# Designing a nanobody against leucine-rich repeat-containing protein 40

The target is leucine-rich repeat-containing protein 40 from Rhabditida, shown here as a sequence that may be one domain of it.

Target: MSTGVLPFVKGIDFSYNDFSGDRFPVEVEQMTQMTWLKLNHACLERVPDELSRLTNLEHLQMTCNTLSSVHGELSDLPRLRSVIVRHNQIKTSGIPTDIFRMKDLTIIDFSHNTLREVPPNLEYAKCAIVLNLSHNNIENIPNAVFSNLIDLLYLDLSNNKLEMLPPQIRRLTTLQVLRLSNNPLHHFQLKQLPSMKALRVLHMRNTSRTLENIPPTLDDLDNLQDVDFSHNNLPEVPDCLYKLKKLRKLDISHNQVFYLTSYFRCSC

Starting nanobody, numbered sequentially along the chain: QVQLVESGGGLVQAGGSLRLSCAASGSIANALIAGWYRQAPGKQRELVAAIFSDGGITYADSVKGRFTLSRDNAKNTVYLQMNSLKPEDTAVYYCNVIIEFAYWGQGTQVTVSS

In silico complex, binder last:
């Protein structure tokens, strides 16, 4: 029979406590049966060292703190499935090189941080299903990052500083939801997207879309159901969208569209 | 915080049907993704079917037209109706539900004999 601190507890929500100044309870390192831990709004300045002992931990949330890094001891947690650290001050340099090698890592949420590039070690997160890197300062995505994310269903890169995407994005053939809204994607041609046959949702609000950078082959994405091209200076609905038989939602608001047509513009 | 319990697996002859159930111990009404994966011996785990919070449903090409995914939010249960089963469908089937965390079931064996 275990006699450790709270020996039968499988999970704790410590959210909305004040752990500033390294006041995190050291006794937590004894609670090795925990599978989930929430530390949201907890005044954390760094990841508590005590978490490295929690070898059964599957789920970790540390949202709305002042973390500048995700410390390397988390990389050794063999059962980790969810890492959620949204709304912190994490820089790319604060992400250890091997954190994404966890076999079962499914959710990776570093949204609302200060990343300047997508971490190159994300290429190892082969089991990731949800990747949220929105609301950062990302300017660069290393080419290899998308090559091995074969299970990815949801990718949010919205609200960053991206001017282009690497051509390897075409390898995300299982991806269902792609959110790119609010990026200055001046240099991104959508030529890679037709290979992403599973895509259902494409959100590109405020992404410098023009008729010239939306290829006619976008109509090969015959599973598209939800397209957002709002806040672009488009003079009309791009012709390829008229061919999308499953399209249920189109946001073309805040453009220069004055009419719709029932025919292709190519008069025969 | 949410536990997933799969049931409905077993041994079935080719051409037969099974209905897998995944009962959650908590609400799945706001799940971002709920669905099923499978893993055959010596193969990588693959998505079988998933339903998204926006109501969208996707199926692996190998199961389209034969499998039907549904969920019952009142019972917090995700169902996979598997018809016209083939020996290639033999695998351990895992329920996956993504809410605040990624929850996985322990798996249920489906074996399709020729």
């Amino acid at each position: 029979m275990s006699t450790g601190v709270l020996p039968f507890v499988k999970g704790i929500d410590f959210s909305y406590n004040d752990f500033s100044g390294d006041r995190f309870p050291v006794e937590v390192e004894q609670m090795t049966q925990m599978t989930w831990l929430k530390l949201n709004h907890a005044c954390l300045e760094r990841v508590p060292d005590e978490l490295s002992r929690l070898t059964n931990l599957e789920h970790l949330q540390m949202t709305c703190n002042t973390l500048s890094s995700v410390h390397g001891e988390l990389s050794d947690l063999p059962r980790l499935r969810s890492v959620i650290v949204r709304h912190n001050q994490i820089k790319t340099s604060g992400i250890p090189t091997d954190i994404f090698r966890m076999k079962d890592l499914t959710i990776i949420d570093f949204s609302h941080n200060t990343l300047r590039e997508v971490p190159p070690n994300l290429e190892y997160a082969k089991c990731a299903i949800v990747l949220n890197l929105s609301h950062n300062n990302i300017e660069n995505i290393p080419n290899a990052v998308f090559s091995n994310l074969i299970d990815l269903l949801y990718l949010d890169l919205s609200n960053n500083k991206l001017e282009m995407l690497p051509p390897q994005i075409r390898r995300l053939t299982t991806l269902q939801v792609l959110r790119l809204s609010n990026n200055p994607l001046h240099h991104f041609q959508l030529k890679q997207l037709p290979s992403m046959k599973a895509l259902r949702v494409l959100h590109m609000r405020n992404t410098s879309r023009t008729l010239e950078n939306i290829p006619p082959t976008l109509d090969d994405l015959d599973n598209l159901q939800d397209v957002d091209f709002s806040h672009n200076n488009l003079p009309e609905v791009p012709d390829c969208l008229y061919k999308l038989k499953k399209l249920r939602k189109l946001d073309i608001s805040h453009n220069q569209v004055f009419y719709l047509t029932s025919y292709f513009r190519c008069s025969c | 915080q949410v536990q997933l319990v799969e049931s409905g697996g077993g041994l079935v002859q080719a051409g037969g049907s099974l209905r897998l159930s995944c009962a959650a111990s908590g609400s799945i009404a706001n799940a971002l993704i709920a669905g099923w994966y499978r893993q055959a011996p010596g193969k990588q785990r693959e998505l079988v079917a998933a339903i998204f919070s926006d109501g969208g449903i996707t199926y692996a090409d190998s199961v389209k037209g034969r499998f039907t995914l549904s969920r019952d939010n009142a019972k917090n249960t995700v169902y996979l109706q598997m018809n016209s089963l083939k020996p290639e469908d033999t695998a351990v089937y895992y329920c996956n539900v993504i809410i605040e965390f990624a929850y996985w079931g322990q798996g249920t064996q489906v074996t399709v004999s020729s």

Every structure and outcome below is computed, not measured, so real experiments could show different effects on binding.

## F101S

What happens when Phe101, in the binder's CDR3, becomes the small, polar serine?

Result: F101S is predicted to be helpful, and it joins the working design. Phe101 lies against the target's Trp36, Lys38, His59, Gln61 and Ile84. Ser101 gives up most of that contact but hydrogen-bonds to His59 and Ser82, while the neighboring Ala102 loses its backbone hydrogen bond to Ser82. A likely reason is that a small polar side chain suits these two polar target residues better than a bulky ring does.

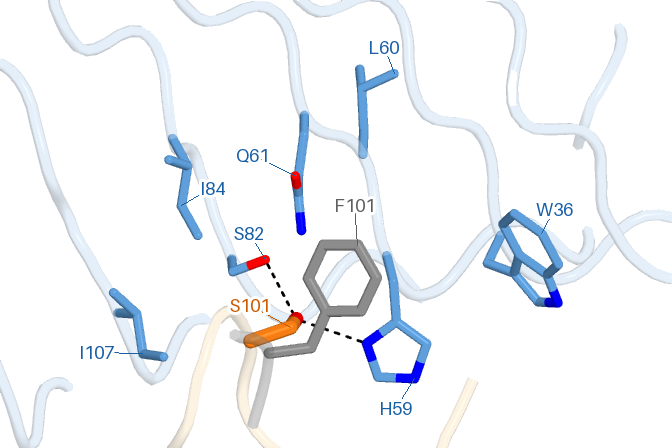
Close-up of F101S, with the old side chain in gray, the new one in orange and target residues including Trp36, His59, Ser82 and Ile84 in blue. In every panel, a dashed line is a polar contact in that particular model; the text follows the consensus of the predictions, so the two can differ.

## A29S/F52W/S101Q

Can three mutations work together: Ala29 to serine in CDR1, Phe52 to tryptophan in CDR2, and Ser101 to glutamine in CDR3?

Result: Predicted affinity decreases, so the working design keeps Ala29, Phe52 and Ser101. Trp52 holds Phe52's contacts with the target's Leu153, Gln176, Val177 and Arg200, then adds Tyr154 and a hydrogen bond to Gln176. Gln101 still touches His59 but loses the hydrogen bonds to His59 and Ser82, which may offset the gain at 52. Residue 29 has no steady target contact in either form, and the variant cannot say which mutation does the harm.

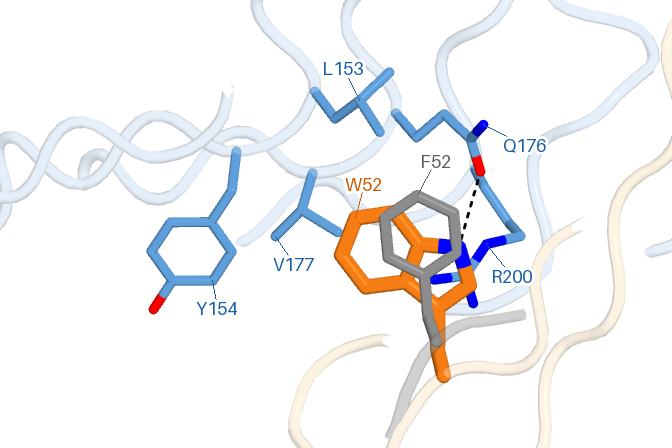
Close-up of F52W beside the target's Leu153, Tyr154, Gln176, Val177 and Arg200.

## F52W/S101Q

What if the same changes at 52 and 101 are made while Ala29 stays?

Result: This pair is also predicted to be harmful, and the working design is unchanged. Trp52 again gains Tyr154 and the hydrogen bond to Gln176. Gln101 now lies against both His59 and Gln61, but serine's two hydrogen bonds are still missing. A29S is therefore not needed to explain the previous loss, though the shares of 52 and 101 remain unknown.

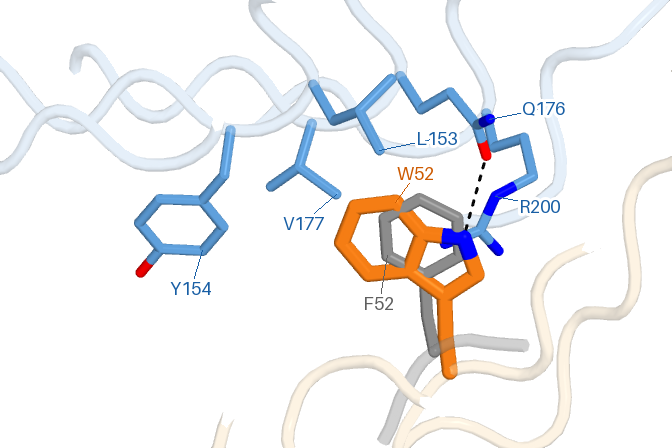
Close-up of F52W, made without A29S, near the target's Leu153, Tyr154, Gln176, Val177 and Arg200.

## D54W

Could Asp54, an acidic residue in CDR2, be replaced by a large aromatic one?

Result: D54W is predicted to be harmful, and Asp54 stays. Asp54 forms a salt bridge with the target's Arg200. Trp54 reaches more residues, touching Tyr154, Gln176, Val177, Arg200 and Val201 and hydrogen-bonding to Gln176, and nearby CDR2 residues pick up hydrogen bonds to Arg200. Leu32, Leu47 and Phe52 each lose a contact. The probable cost is the negative charge facing Arg200, which broader contact does not seem to repay.

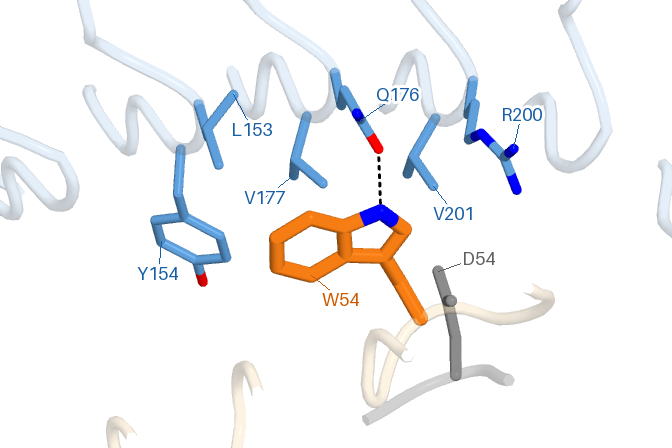
Close-up of D54W with the target's Tyr154, Gln176, Val177, Arg200 and Val201.

## F52Y

What does one added hydroxyl do when Phe52 becomes tyrosine?

Result: Predicted affinity decreases sharply, and Phe52 remains. Phe52 rests against Leu153, Gln176, Val177 and Arg200 on the target. With Tyr52, the model finds no reliable placement for the binder, so there are no new contacts to compare. Tyrosine is close to phenylalanine in size and also aromatic, so the size of this drop goes unexplained.

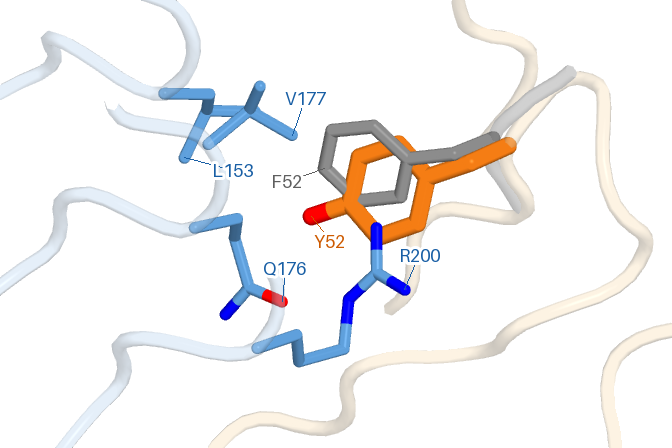
Close-up of F52Y, laid onto the earlier design's pose, near the target's Leu153, Gln176, Val177 and Arg200.

## I99S/S101F

How does CDR3 respond when Ile99 becomes serine and Ser101 returns to phenylalanine?

Result: The pair is predicted to be harmless, with affinity about level, and it is not carried forward. Ile99 has no steady target contact, and Ser99 only grazes Ile107. Phe101 trades serine's hydrogen bonds for contact with Lys38, His59 and Gln61. Elsewhere, the binder's Glu100 gains a salt bridge with Lys38, and Ala102 regains its backbone hydrogen bond to Ser82. These gains may balance the losses.

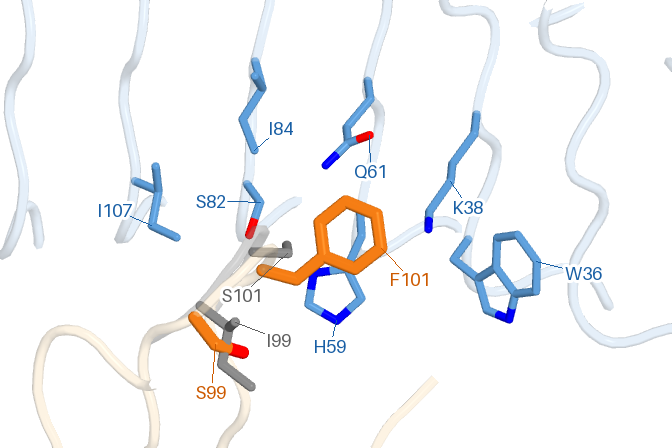
Close-up of I99S and S101F around target residues including Lys38, His59, Gln61 and Ile107.

## L32H/F52H/S101F

Can histidine stand in for Leu32 in CDR1 and Phe52 in CDR2, with phenylalanine at 101 in CDR3?

Result: This variant is predicted to be very harmful, and none of it is kept. Leu32 sits against the target's Val130 and Tyr154, and Phe52 covers Leu153, Gln176, Val177 and Arg200. After the changes, the binder has no dependable modelled position. Histidine is more polar than either residue it replaces, which may suit these partly greasy contacts poorly, but the three mutations cannot be separated.

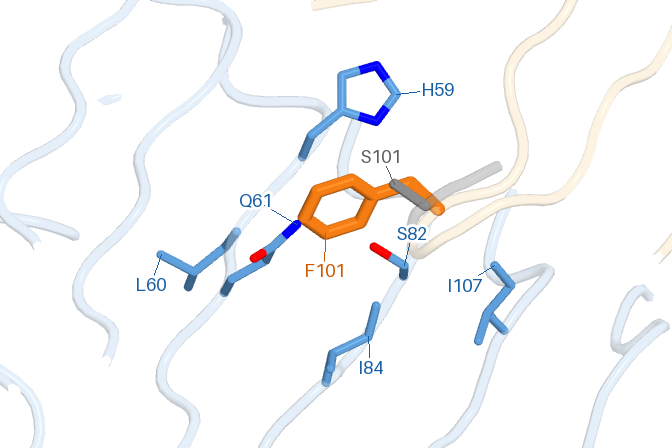
Close-up of S101F, laid onto the earlier design's pose, near target residues including His59, Gln61, Ser82 and Ile107.

## F52W/I99S/S101Q

What happens when tryptophan at 52, serine at 99 and glutamine at 101 are combined?

Result: Predicted affinity increases, and all three mutations enter the working design. Trp52 adds contact with Tyr154 and a hydrogen bond to the target's Gln176. Gln101 keeps only its contact with His59, and Ser99 just brushes Ile107. There are small costs: Ile98 loses Val130, Tyr103 loses His59, and Lys64 now sits near the target's Lys246, a like charge. F52W/S101Q without I99S is predicted to be harmful, so Ser99 makes the difference in this setting, yet its slight contact does not show why.

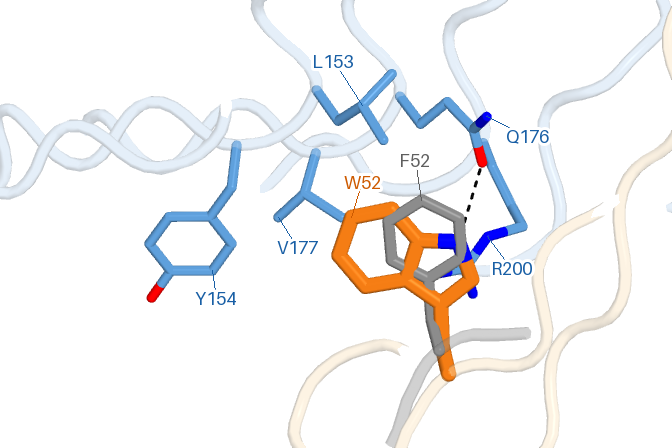
Close-up of F52W, from the variant with I99S and S101Q, beside the target's Leu153, Tyr154, Gln176, Val177 and Arg200.

## W52F/S99T/Q101F

Does the binder prefer phenylalanine at 52 and 101, with threonine at 99?

Result: This combination is predicted to be harmful, and the working design stands. Phe52 loses Trp52's contact with Tyr154 and its hydrogen bond to Gln176. Phe101 spreads over Trp36, Lys38, His59 and Gln61, Glu100 gains a salt bridge with Lys38, and Thr99 grazes Ile107 much as Ser99 does. The lost tryptophan contacts may matter most, but the mutations came together.

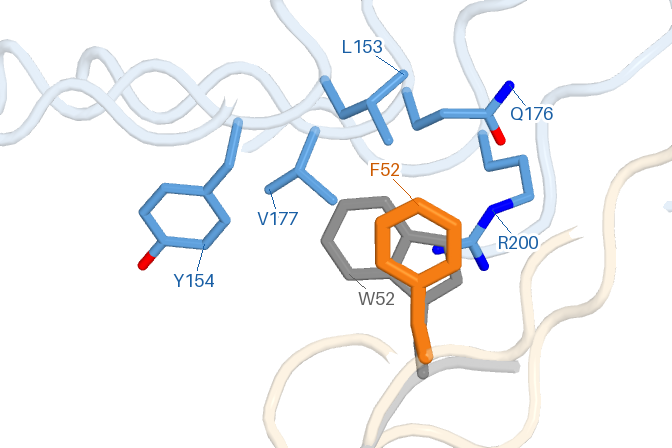
Close-up of W52F, from the variant with S99T and Q101F, near the target's Leu153, Tyr154, Gln176, Val177 and Arg200.

## W52F/S99G

What if Trp52 becomes phenylalanine and Ser99 becomes glycine, leaving Gln101 alone?

Result: Predicted affinity decreases, and both mutations are dropped. Phe52 again lacks the Tyr154 contact and the hydrogen bond to Gln176, while Gly99 touches Ile107 as lightly as serine does. The visible loss is at 52, which makes it the likelier source of harm, though glycine's part is not isolated.

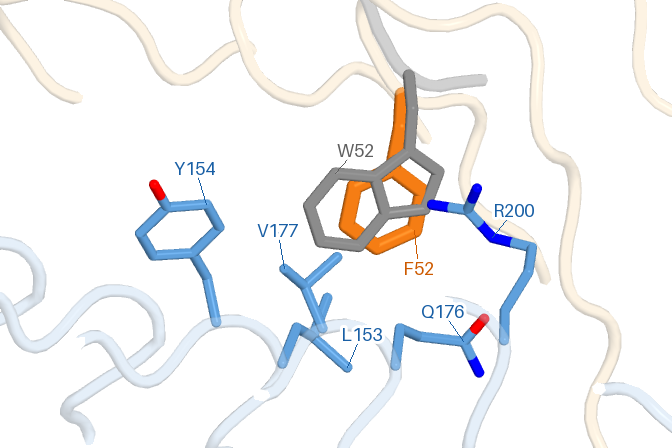
Close-up of W52F, from the variant with S99G, with the target's Leu153, Tyr154, Gln176, Val177 and Arg200.

## T58R

Can Thr58, at the CDR2 edge of the interface, give way to a long, positively charged arginine?

Result: T58R is predicted to be very harmful, so Thr58 stays. The threonine touches the target's Gln176 and hydrogen-bonds to it. With Arg58, the model offers no trustworthy pose. Arginine's greater size and its charge are both plausible causes.

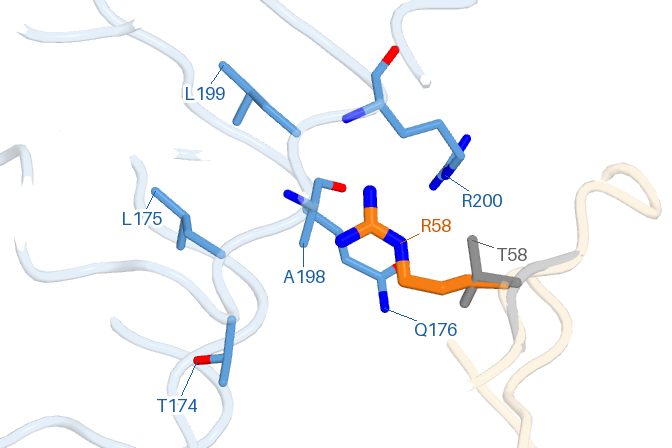
Close-up of T58R, laid onto the earlier design's pose, near target residues including Gln176 and Arg200.

## W52S

How much of Trp52 can be removed, if serine takes its place?

Result: Predicted affinity falls steeply, and Trp52 is retained. Tryptophan spans Leu153, Tyr154, Gln176, Val177 and Arg200 and hydrogen-bonds to Gln176. With Ser52, the binder's placement is no longer reliable. Serine is probably too small to cover this patch of the target.

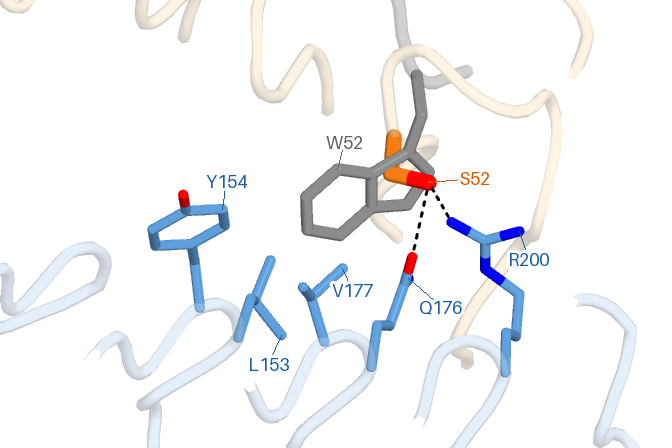
Close-up of W52S beside the target's Leu153, Tyr154, Gln176, Val177 and Arg200.

## A102M

Is there a benefit in extending Ala102, in CDR3, to methionine?

Result: A102M is predicted to be harmful, and Ala102 remains. Both residues make a backbone hydrogen bond to His59 and touch Thr106 and Ile107. Met102 also reaches the target's Arg81, and Gln1 gains a hydrogen bond to Trp36. Nothing is visibly lost, so the contacts do not explain the result.

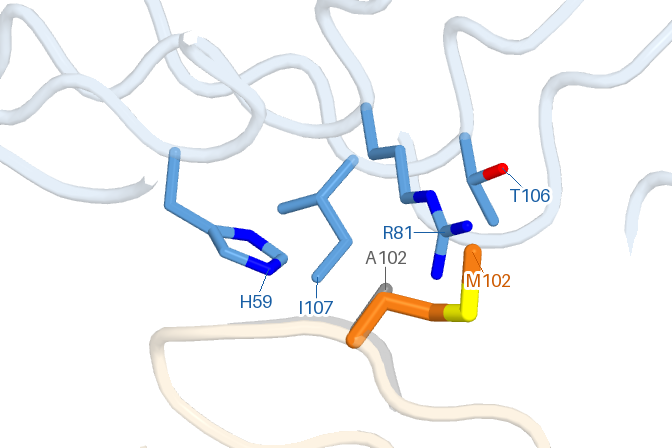
Close-up of A102M with the target's His59, Arg81, Thr106 and Ile107.

## A31V/Y103L

What do two greasy replacements do: Ala31 to valine in CDR1 and Tyr103 to leucine in CDR3?

Result: The pair is predicted to be helpful, and both mutations join the working design. Residue 31 has no steady target contact before or after. Tyr103 lightly touches His59, and Leu103 does the same while also meeting Arg81. Nearby, Glu100 gains a backbone hydrogen bond to Ser82 and Ala102 one to Arg81, while Gln1 loses its contact with Trp36. Those backbone bonds may account for the gain, but neither mutation can be credited alone.

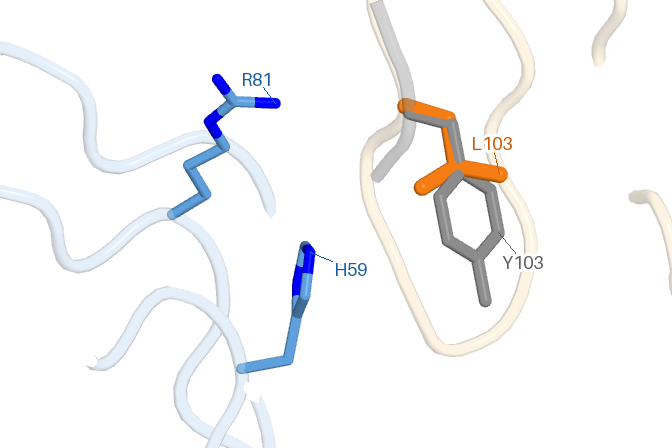
Close-up of Y103L, from the variant with A31V, near the target's His59 and Arg81.

## S99V/Q101F

Would CDR3 do better with valine at 99 and phenylalanine at 101?

Result: Predicted affinity drops by a large margin, and Ser99 and Gln101 stay. Val99 loses even serine's faint touch on Ile107, while Phe101 gains Lys38 and Gln61 alongside His59. The losses lie around them: Gln1's hydrogen bond to Thr35, Leu32's contact with Tyr154 and Glu100's backbone hydrogen bond to Ser82. Both replacements are greasier than what they replace, which may suit this polar region badly, but their effects are not separated.

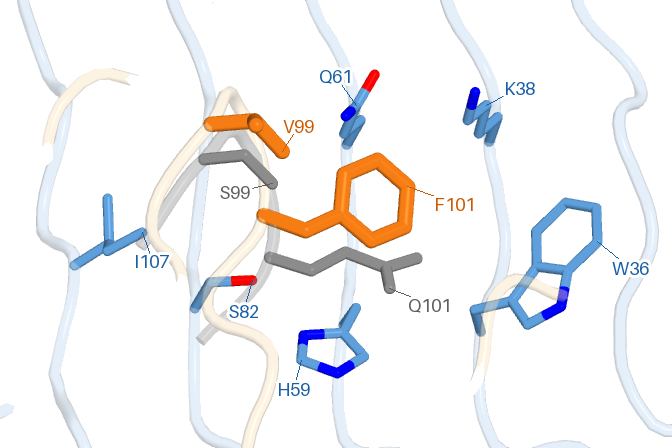
Close-up of S99V and Q101F around target residues including Lys38, His59, Gln61 and Ile107.

## W52L

Can leucine, greasy but not aromatic, do Trp52's job?

Result: W52L is predicted to be very harmful, and tryptophan stays. Leu52 touches only the target's Gln176. Other contacts go too, including Arg45's salt bridge with Asp151, Leu47's contact with Leu153 and Thr58's hydrogen bond to Gln176. Leucine is probably too small to span the patch that tryptophan covers.

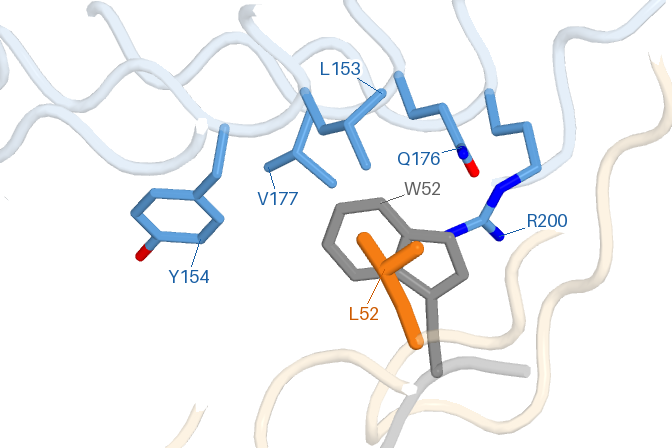
Close-up of W52L beside the target's Leu153, Tyr154, Gln176, Val177 and Arg200.

## G56L/L103A

What if bulk is added at Gly56 in CDR2 and trimmed at Leu103 in CDR3?

Result: The pair is predicted to be harmful, and neither mutation is kept. Gly56 only skims the target's Arg200 and Gln225, whereas Leu56 sits firmly against Arg200. Ala103 keeps a slight touch on Arg81 but loses His59, and Trp52 loses Tyr154. The extra bulk at 56 may disturb its neighbor Trp52, though the pair leaves this unsettled.

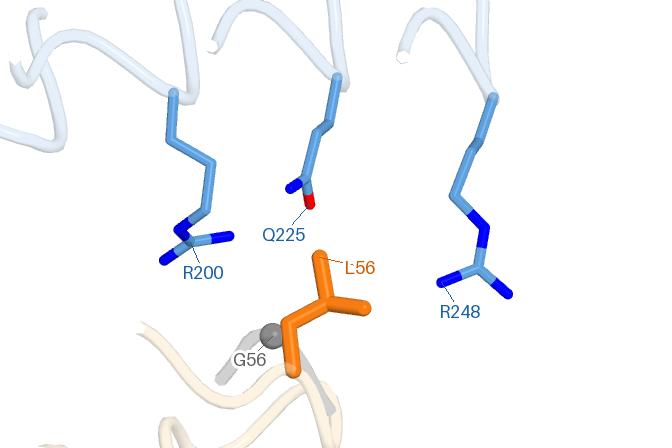
Close-up of G56L, from the variant with L103A, near the target's Arg200, Gln225 and Arg248.

## The final design

The best design overall is the one reached with A31V/Y103L. Relative to the start it carries A31V/F52W/I99S/F101Q/Y103L, and its predicted affinity is far higher.

Final design: QVQLVESGGGLVQAGGSLRLSCAASGSIANVLIAGWYRQAPGKQRELVAAIWSDGGITYADSVKGRFTLSRDNAKNTVYLQMNSLKPEDTAVYYCNVISEQALWGQGTQVTVSS

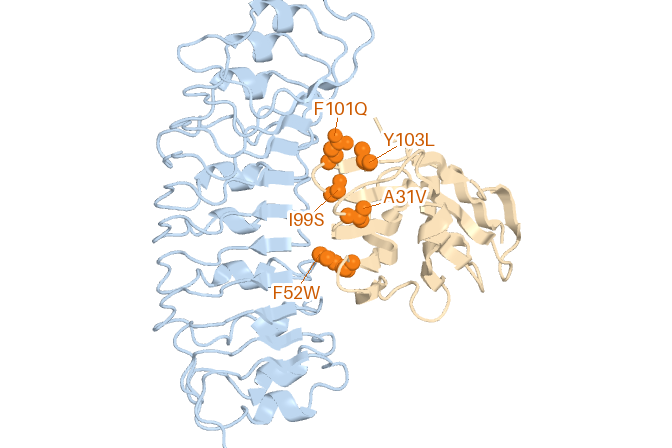
The whole final complex, with the target in pale blue, the binder in pale orange and the side chains that differ from the start as orange spheres.

## What this target wants from a binder

The predictions favor a broad aromatic side chain at binder position 52, facing the target's Leu153, Tyr154, Gln176, Val177 and Arg200. Tryptophan is the best found. Phenylalanine served earlier designs, but both variants that return to it lose ground, alongside other changes. Serine, leucine and, less explicably, tyrosine are each very harmful alone.

Around it, keep an acid at 54 to pair with Arg200 and the small, polar threonine at 58 to meet Gln176. Avoid arginine at 58, and treat added bulk at 56 with caution.

In CDR3, position 101 faces His59 and favors a polar side chain. Serine beats phenylalanine directly, while glutamine succeeds only in company with Trp52 and Ser99. Serine is also the best choice seen at 99, for reasons the contacts leave open. Alanine at 102 is preferred to methionine. Val31 and Leu103 come as a helpful pair whose shares are unknown.

Other modelled contacts look worth preserving, though they are largely untested: Leu32 on Tyr154, Ile33 and Leu47 on Leu153, Arg45 with Asp151, and Ile98 on Ile107. The main thing to avoid is trading a well-matched charge or hydrogen bond for sheer contact area, since here more contact often comes with weaker predicted binding.